A binder for this site on BetI, an HTH-type transcriptional regulator from Nocardia, must cope with helices on which nonpolar side chains lie among charged ones, mostly acidic. Covering nonpolar surface is generally favorable, but taking water away from a charged group is costly unless the binder offers a partner in return.

The binders compared here are variants of a nanobody, with residues numbered sequentially along each chain. All structures and outcomes are computed, and none has been measured in the laboratory.

Target: MGNREDLLAGARKAILERGLAKVTARDIASAAGVSLAAIGYHFGSKDRLIAEAVLEAMGTEIGDDFEAVIRAAAAGRTPAESLAPTVDGLLGILERNRDQLVLGMENGMAATRSPETQVIMADATDRACVELAATLRESFPDMAEEDASAVAKFYFTMFQGIAVLWLLAPATNLITGAEFARVFRALG

Starting nanobody, the first lead: EVQLVESGGGLVQPGGSLTLSCAASGFTFSTLRVAWYRQAPGKKRELVAGISSRGSTNYADSVKGRFTISRDNAKNSVYLQMNSLRAEDTAVYYCAAVLYARGTFLFVAYWGQGTLVTVSS

Folding the sequences together gives this model.
């Protein structure tokens, strides 16, 4: 007997296996072990179920992990000293957040063709960076607001690049915190 | 069924006030950011005001000091108080419930159908 929770779990599984663009109501019903009619009964439509399953899957875990990395790297350190442990910490959260990263990359590709989606993406990105900057200023009270904003954008942007490379080429040698620190010495 | 319904739009004179409401049915706002966007004819949809699940607010520079966003989680509703309205505030106003994850491009949005605000003498 299918129920609402089984449908949400099945939708999440089907979305991760097939991708947002290709997943069908039949895929979801099959993954959930229920009839197609259960989708209509509990959610009204496939599109509603997918939206709710994506919402449930997003959670706040990757954002919380990111923030925790920032705070842990800052403890007992200056902003400059925190760079290497921040990078290493962000590398450390990739595996447990793989599903969210995959969904994020798919959603990002869809956004390239949708001006309305780009508005939401820009707002979401700006909000995330404001929150990261606030976390940085809590950890480094003497940091100027403009500096915290710039560092937050840097960490957010850097993580996107690291995550994309990791997802596409997992056998590659990702940059380490020590290598990041070396870059700044070499360029500076 | 999950729906977002905007209300409160209408015709108002410059300098006047309106309150827009966004109510959700079949869905709970309490864990989501809710934001108002607007779109004037021939222009891109733009953020007006947002409010986080914990009540933190942000505003576009063009409306700061004139508009106030608030939420009532018990009523599953979000409000936009618009004061000192100007002709340039004329637009269709949309409510969106948005979840985003810091560190990814993942987000989910539910949009309302929009409510028209016209500011003219």

The first trial makes two changes in CDR3, F107V+V108L. Binder F107 rests on target N107, T117, I120 and M121, and binder V108 on target V54. The pair ranks better and becomes the current lead. V107 keeps target I120 and M121 and forms a backbone hydrogen bond to target N107, while L108 still meets V54. A smaller residue at 107 may let the loop settle, but this trial cannot separate the two changes.

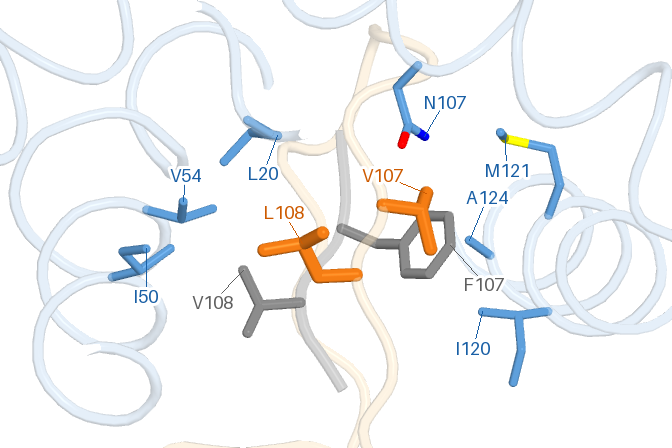
F107V+V108L near target V54, N107, I120 and M121, with old side chains gray, new ones orange and target residues blue. Throughout, dashed lines are the polar contacts of just the one model drawn; the description keeps to bonds found in a majority of the models.

T31D alters a CDR1 threonine that only grazes target L55. Predicted affinity holds about level, and the current lead stays. The aspartate finds no lasting partner, which suggests that this position contributes little.

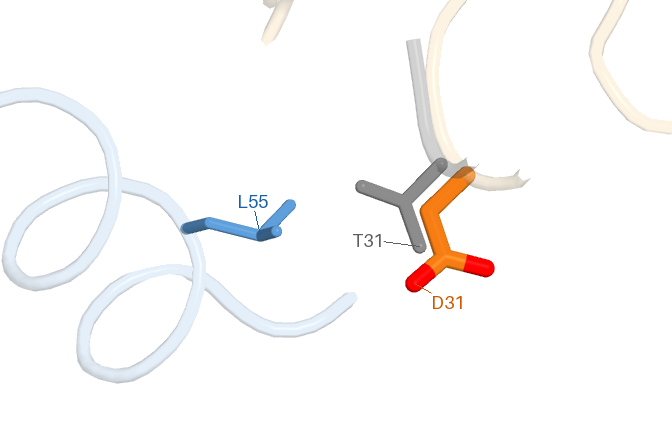
T31D beside target L55.

R102K replaces a CDR3 arginine that lies against target G63, shares a backbone hydrogen bond with it, and forms salt bridges to target D64, E67 and E131. The variant ranks about the same, so arginine remains. Lysine touches target G63 and A128 and preserves the bridges to E67 and E131. A flexible positive side chain seems sufficient, even without D64.

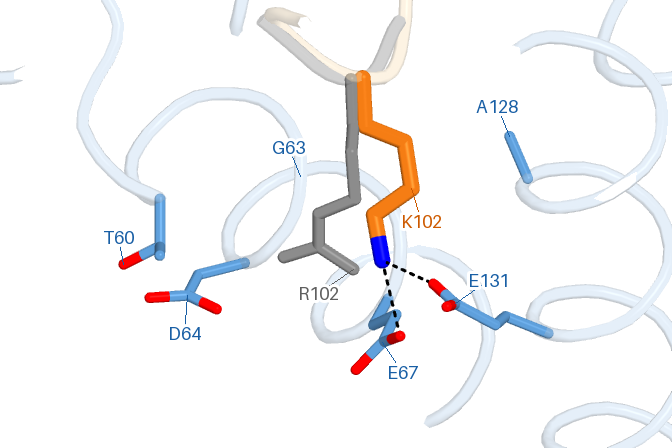
R102K among target G63, D64, E67, A128 and E131.

R102N puts a short, neutral amide in place of the same salt-bridging arginine. Predicted affinity falls. Asparagine touches target A128 and hydrogen-bonds to E131, but the salt bridges vanish, as does the backbone hydrogen bond from binder F105 to target N107. Set beside lysine, this points to a need for charge, reach or both.

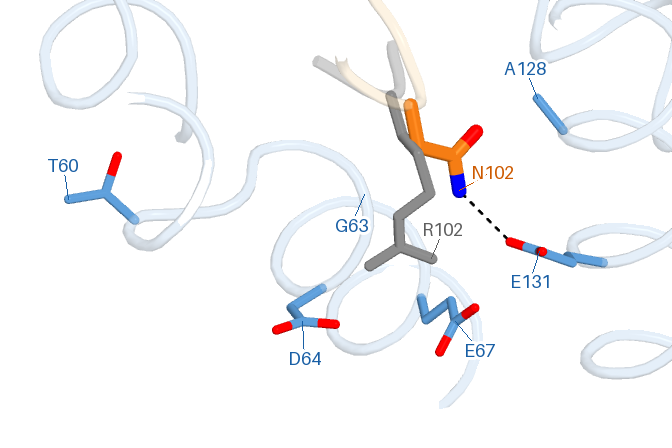
R102N with target D64, E67, A128 and E131.

Y100F removes the hydroxyl from a CDR3 tyrosine that leans on target A124. The ranking is essentially unchanged, and tyrosine stays. Phenylalanine makes the same contact, so the hydroxyl appears dispensable.

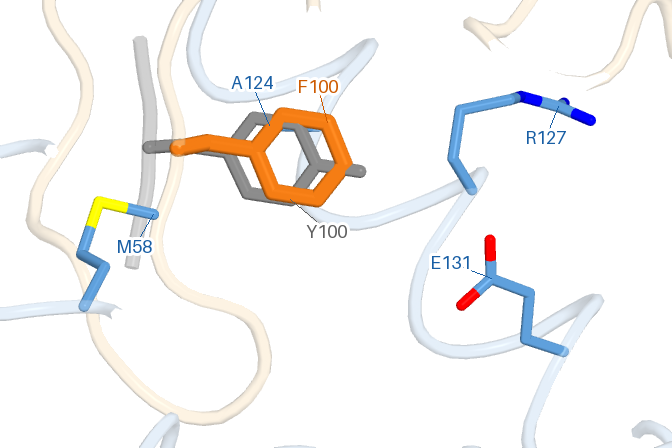
Y100F near target A124, R127 and E131.

Y100D exchanges that whole ring on target A124 for a small acid. Predicted affinity is again about the same, and the change is not kept. Aspartate also touches A124, suggesting that this contact does not require an aromatic residue.

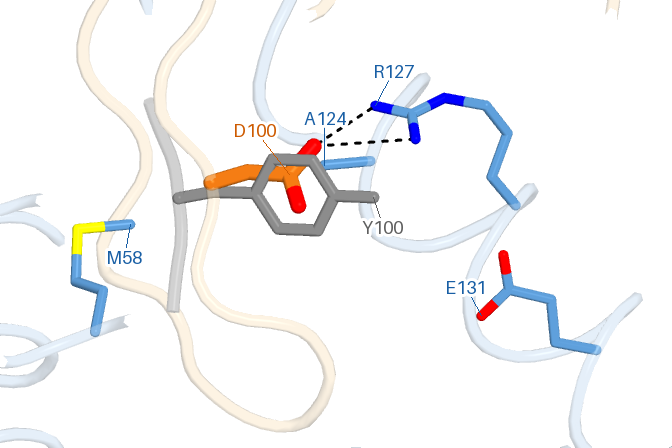
Y100D near target M58, A124, R127 and E131.

R102Y+L108I changes both the arginine facing the target's acidic cluster and the leucine on target V54. The design ranks worse. Y102 lies along target G63, A128, E131 and L132 and hydrogen-bonds to the A128 backbone, while I108 retains V54. The lost salt bridges are a likely cause, although a cost from isoleucine cannot be excluded.

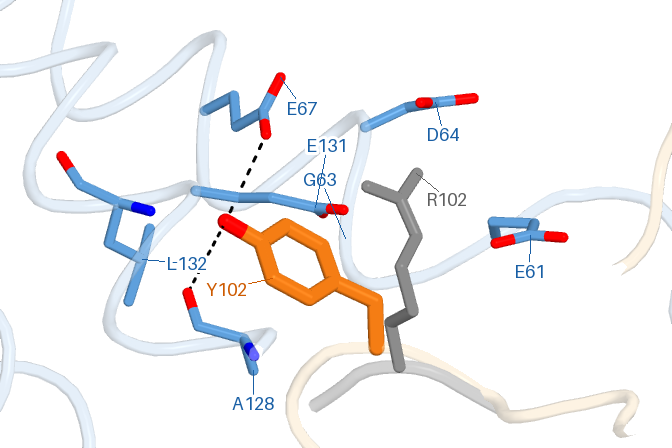
R102Y among target D64, E67, A128, E131 and L132.

With R102F, a nonpolar ring replaces the arginine that pairs with target D64, E67 and E131. Predicted affinity falls sharply. The modelled pose is too uncertain for new contacts to be described, but the result fits the idea that these acids favor a positive partner.

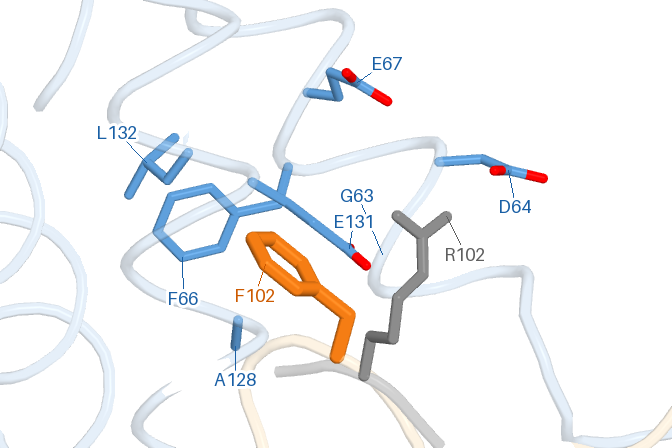
R102F with target D64, F66, E67 and E131.

V98W enlarges a CDR3 valine that touches target I120. It ranks better and joins the current lead. Tryptophan spans target I120, D123 and A124, and binder Y37 also comes to rest on D123. Broader coverage of this helix probably outweighs the losses, which include a salt bridge from binder R33 to target D123.

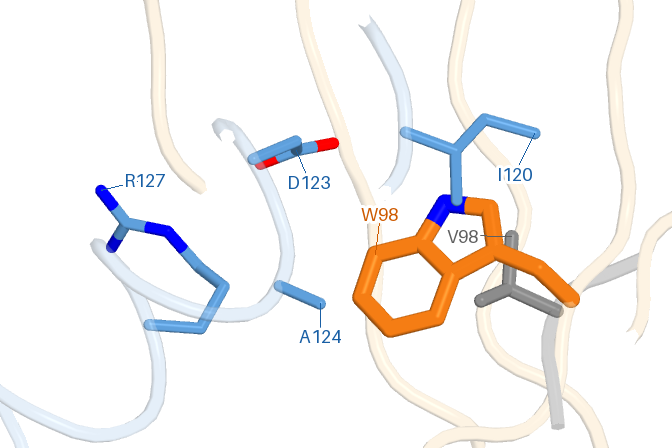
V98W against target I120, D123, A124 and R127.

In CDR1, F27Y adds a hydroxyl to a ring that has no consistent target contact in the current lead. The ranking hardly moves, and phenylalanine is retained. Tyrosine reaches target R48, evidently to little net benefit.

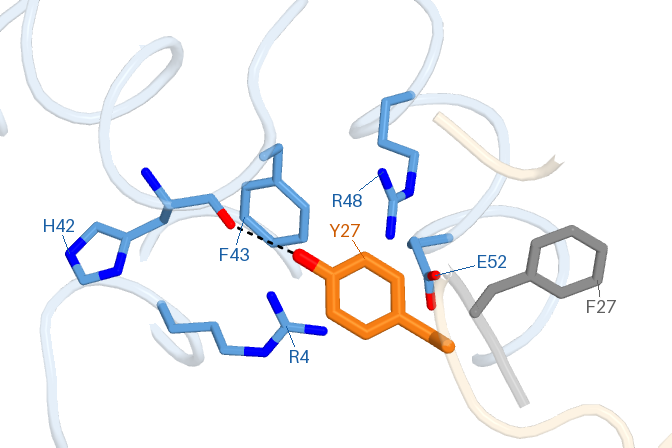
F27Y near target R4, R48 and E52, with the old binder laid onto the new pose.

Y100W+V107F enlarges two CDR3 residues, which touch target A124 and M121 respectively. This variant ranks far worse. W100 extends to target T125, A128 and F156, and F107 to T117 and I120, while binder L47 and W98 lose their packing against target D123. The added bulk may shift the binder away from contacts it already had, though neither change can be blamed alone.

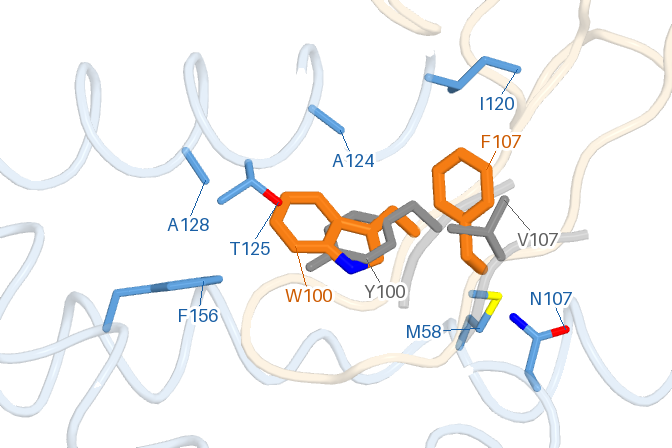
Y100W+V107F among target N107, I120, A124, T125, A128 and F156.

A35Y+W98V alters a CDR1 alanine that just brushes target D123, along with the tryptophan covering I120, D123 and A124. Predicted affinity falls steeply. V98 reaches only I120, Y35 scarcely meets target R127, and binder Y37 no longer presses on D123. Losing the tryptophan probably explains part of the drop, and the tyrosine may add a penalty of its own.

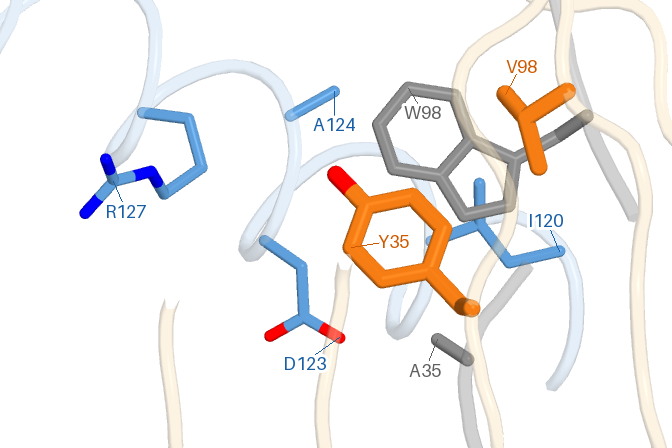
A35Y+W98V beside target I120, D123, A124 and R127.

L108V restores the starting valine where leucine now touches target A51 and V54. The two rank about equally, and leucine stays. Valine contacts only V54, which seems to be enough. This suggests that F107V supplied the gain in the first trial, although the background now includes W98.

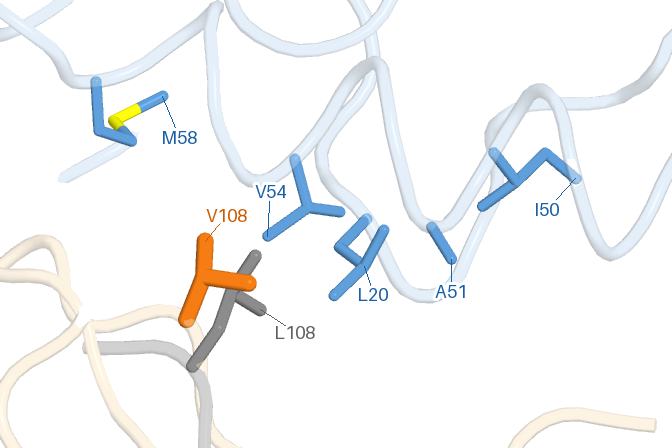
L108V near target I50, A51 and V54.

V107H substitutes a polar ring for the binder valine resting on target M121. The result ranks far worse. Histidine hydrogen-bonds to target N107 through both backbone and side chain but gives up M121. The polar contacts probably fail to repay the lost nonpolar packing and the cost of drawing histidine out of water.

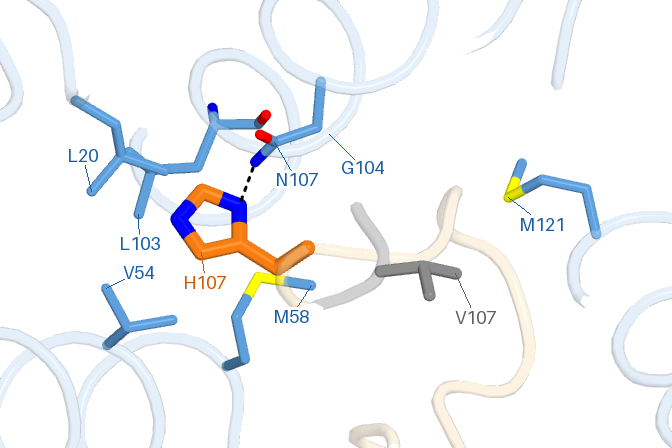
V107H among target L103, G104, N107 and M121.

L32Y changes a CDR1 leucine that has no steady partner on the target. Predicted affinity rises sharply, and this variant becomes the current lead. The tyrosine hydrogen-bonds to target E52 and E56, while binder V2, L106 and L108 gain contacts with target R4, L55 and R48 respectively. The likely advantage is that the ring carries a hydrogen-bond donor to acids that leucine could not satisfy.

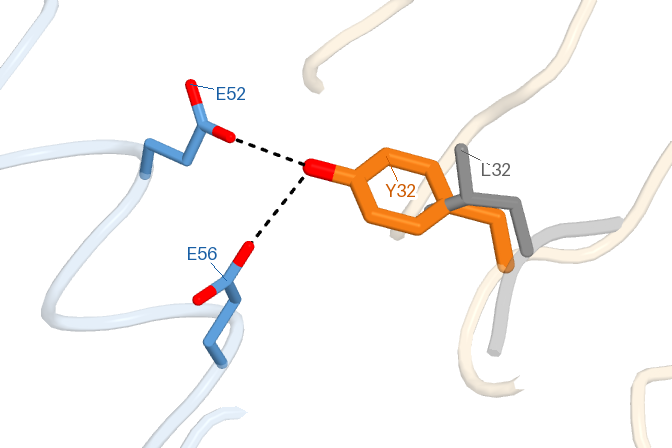
L32Y with target E52 and E56.

W98I+V107L replaces the tryptophan on target I120, D123 and A124 and the valine that meets target M121 and N107. The pair ranks worse. L107 preserves the valine's contacts and adds target I120, whereas I98 holds only I120. Reduced coverage by residue 98 would agree with the earlier trials, but its effect is not isolated here.

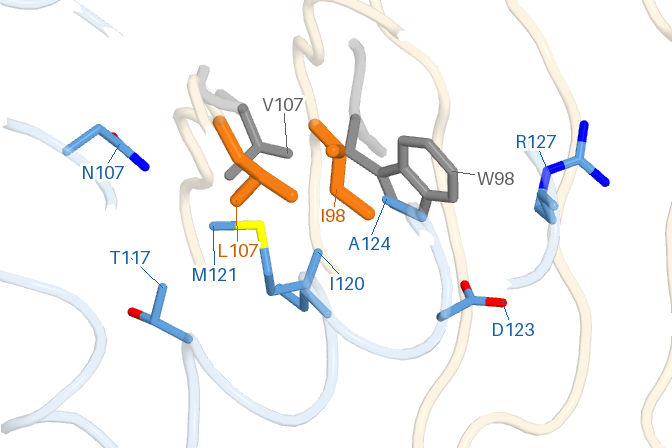
W98I+V107L near target N107, I120, M121, D123 and A124.

L106E introduces an acid where a CDR3 leucine sits against target L55, L103 and N107. Predicted affinity falls. Glutamate keeps L55 and N107 and hydrogen-bonds to the latter, but it loses L103, and binder T104 and F105 lose target I62 and G104 respectively. A charge is probably costly in these largely nonpolar surroundings.

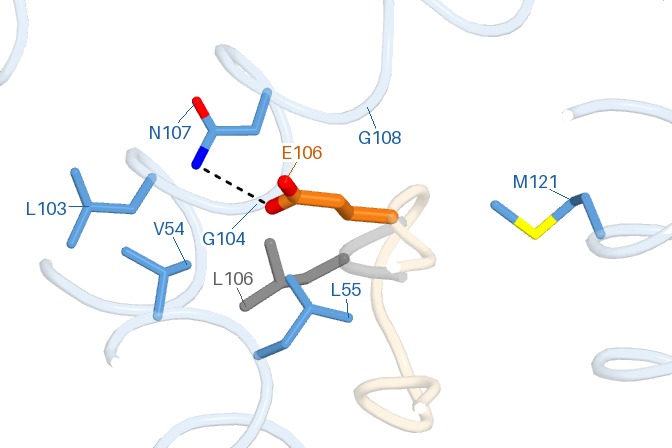
L106E among target L55, L103, G104 and N107.

The best design overall carries L32Y+V98W+F107V+V108L. It ranks far better than the start, and its interface is predicted with confidence.

Final nanobody: EVQLVESGGGLVQPGGSLTLSCAASGFTFSTYRVAWYRQAPGKKRELVAGISSRGSTNYADSVKGRFTISRDNAKNSVYLQMNSLRAEDTAVYYCAAWLYARGTFLVLAYWGQGTLVTVSS

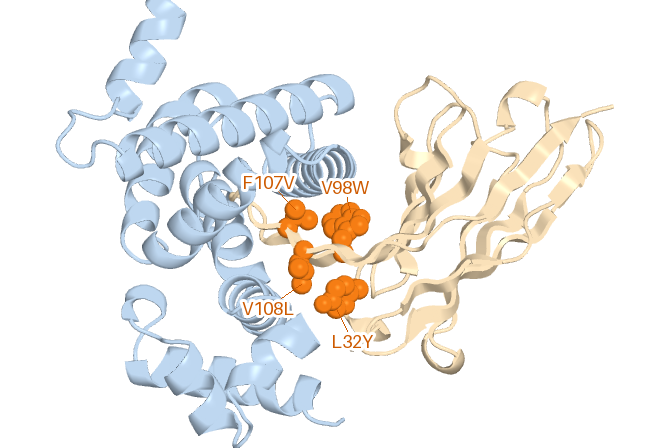
The whole final complex, with the target pale blue, the binder pale orange and side chains that differ from the start as orange spheres.

The predictions favor an interface carried by CDR3 and supported by CDR1. On the binder, they call for tyrosine at 32 to hydrogen-bond with target E52 and E56, tryptophan at 98 to cover target I120, D123 and A124, and arginine or lysine at 102 to meet the acids around target E67 and E131. They also prefer leucine to glutamate at binder 106, against target L55 and L103, and a compact valine at binder 107, against target M121. Binder positions 27, 31, 100 and 108 tolerate the single changes tried.

The models disfavor neutral residues at binder 102, an acid at 106, histidine at 107, and larger rings at 100 and 107 together. In several of those variants a new hydrogen bond or wider contact accompanies lower predicted affinity, so any added contact should be weighed against the charge pairing or nonpolar packing it displaces.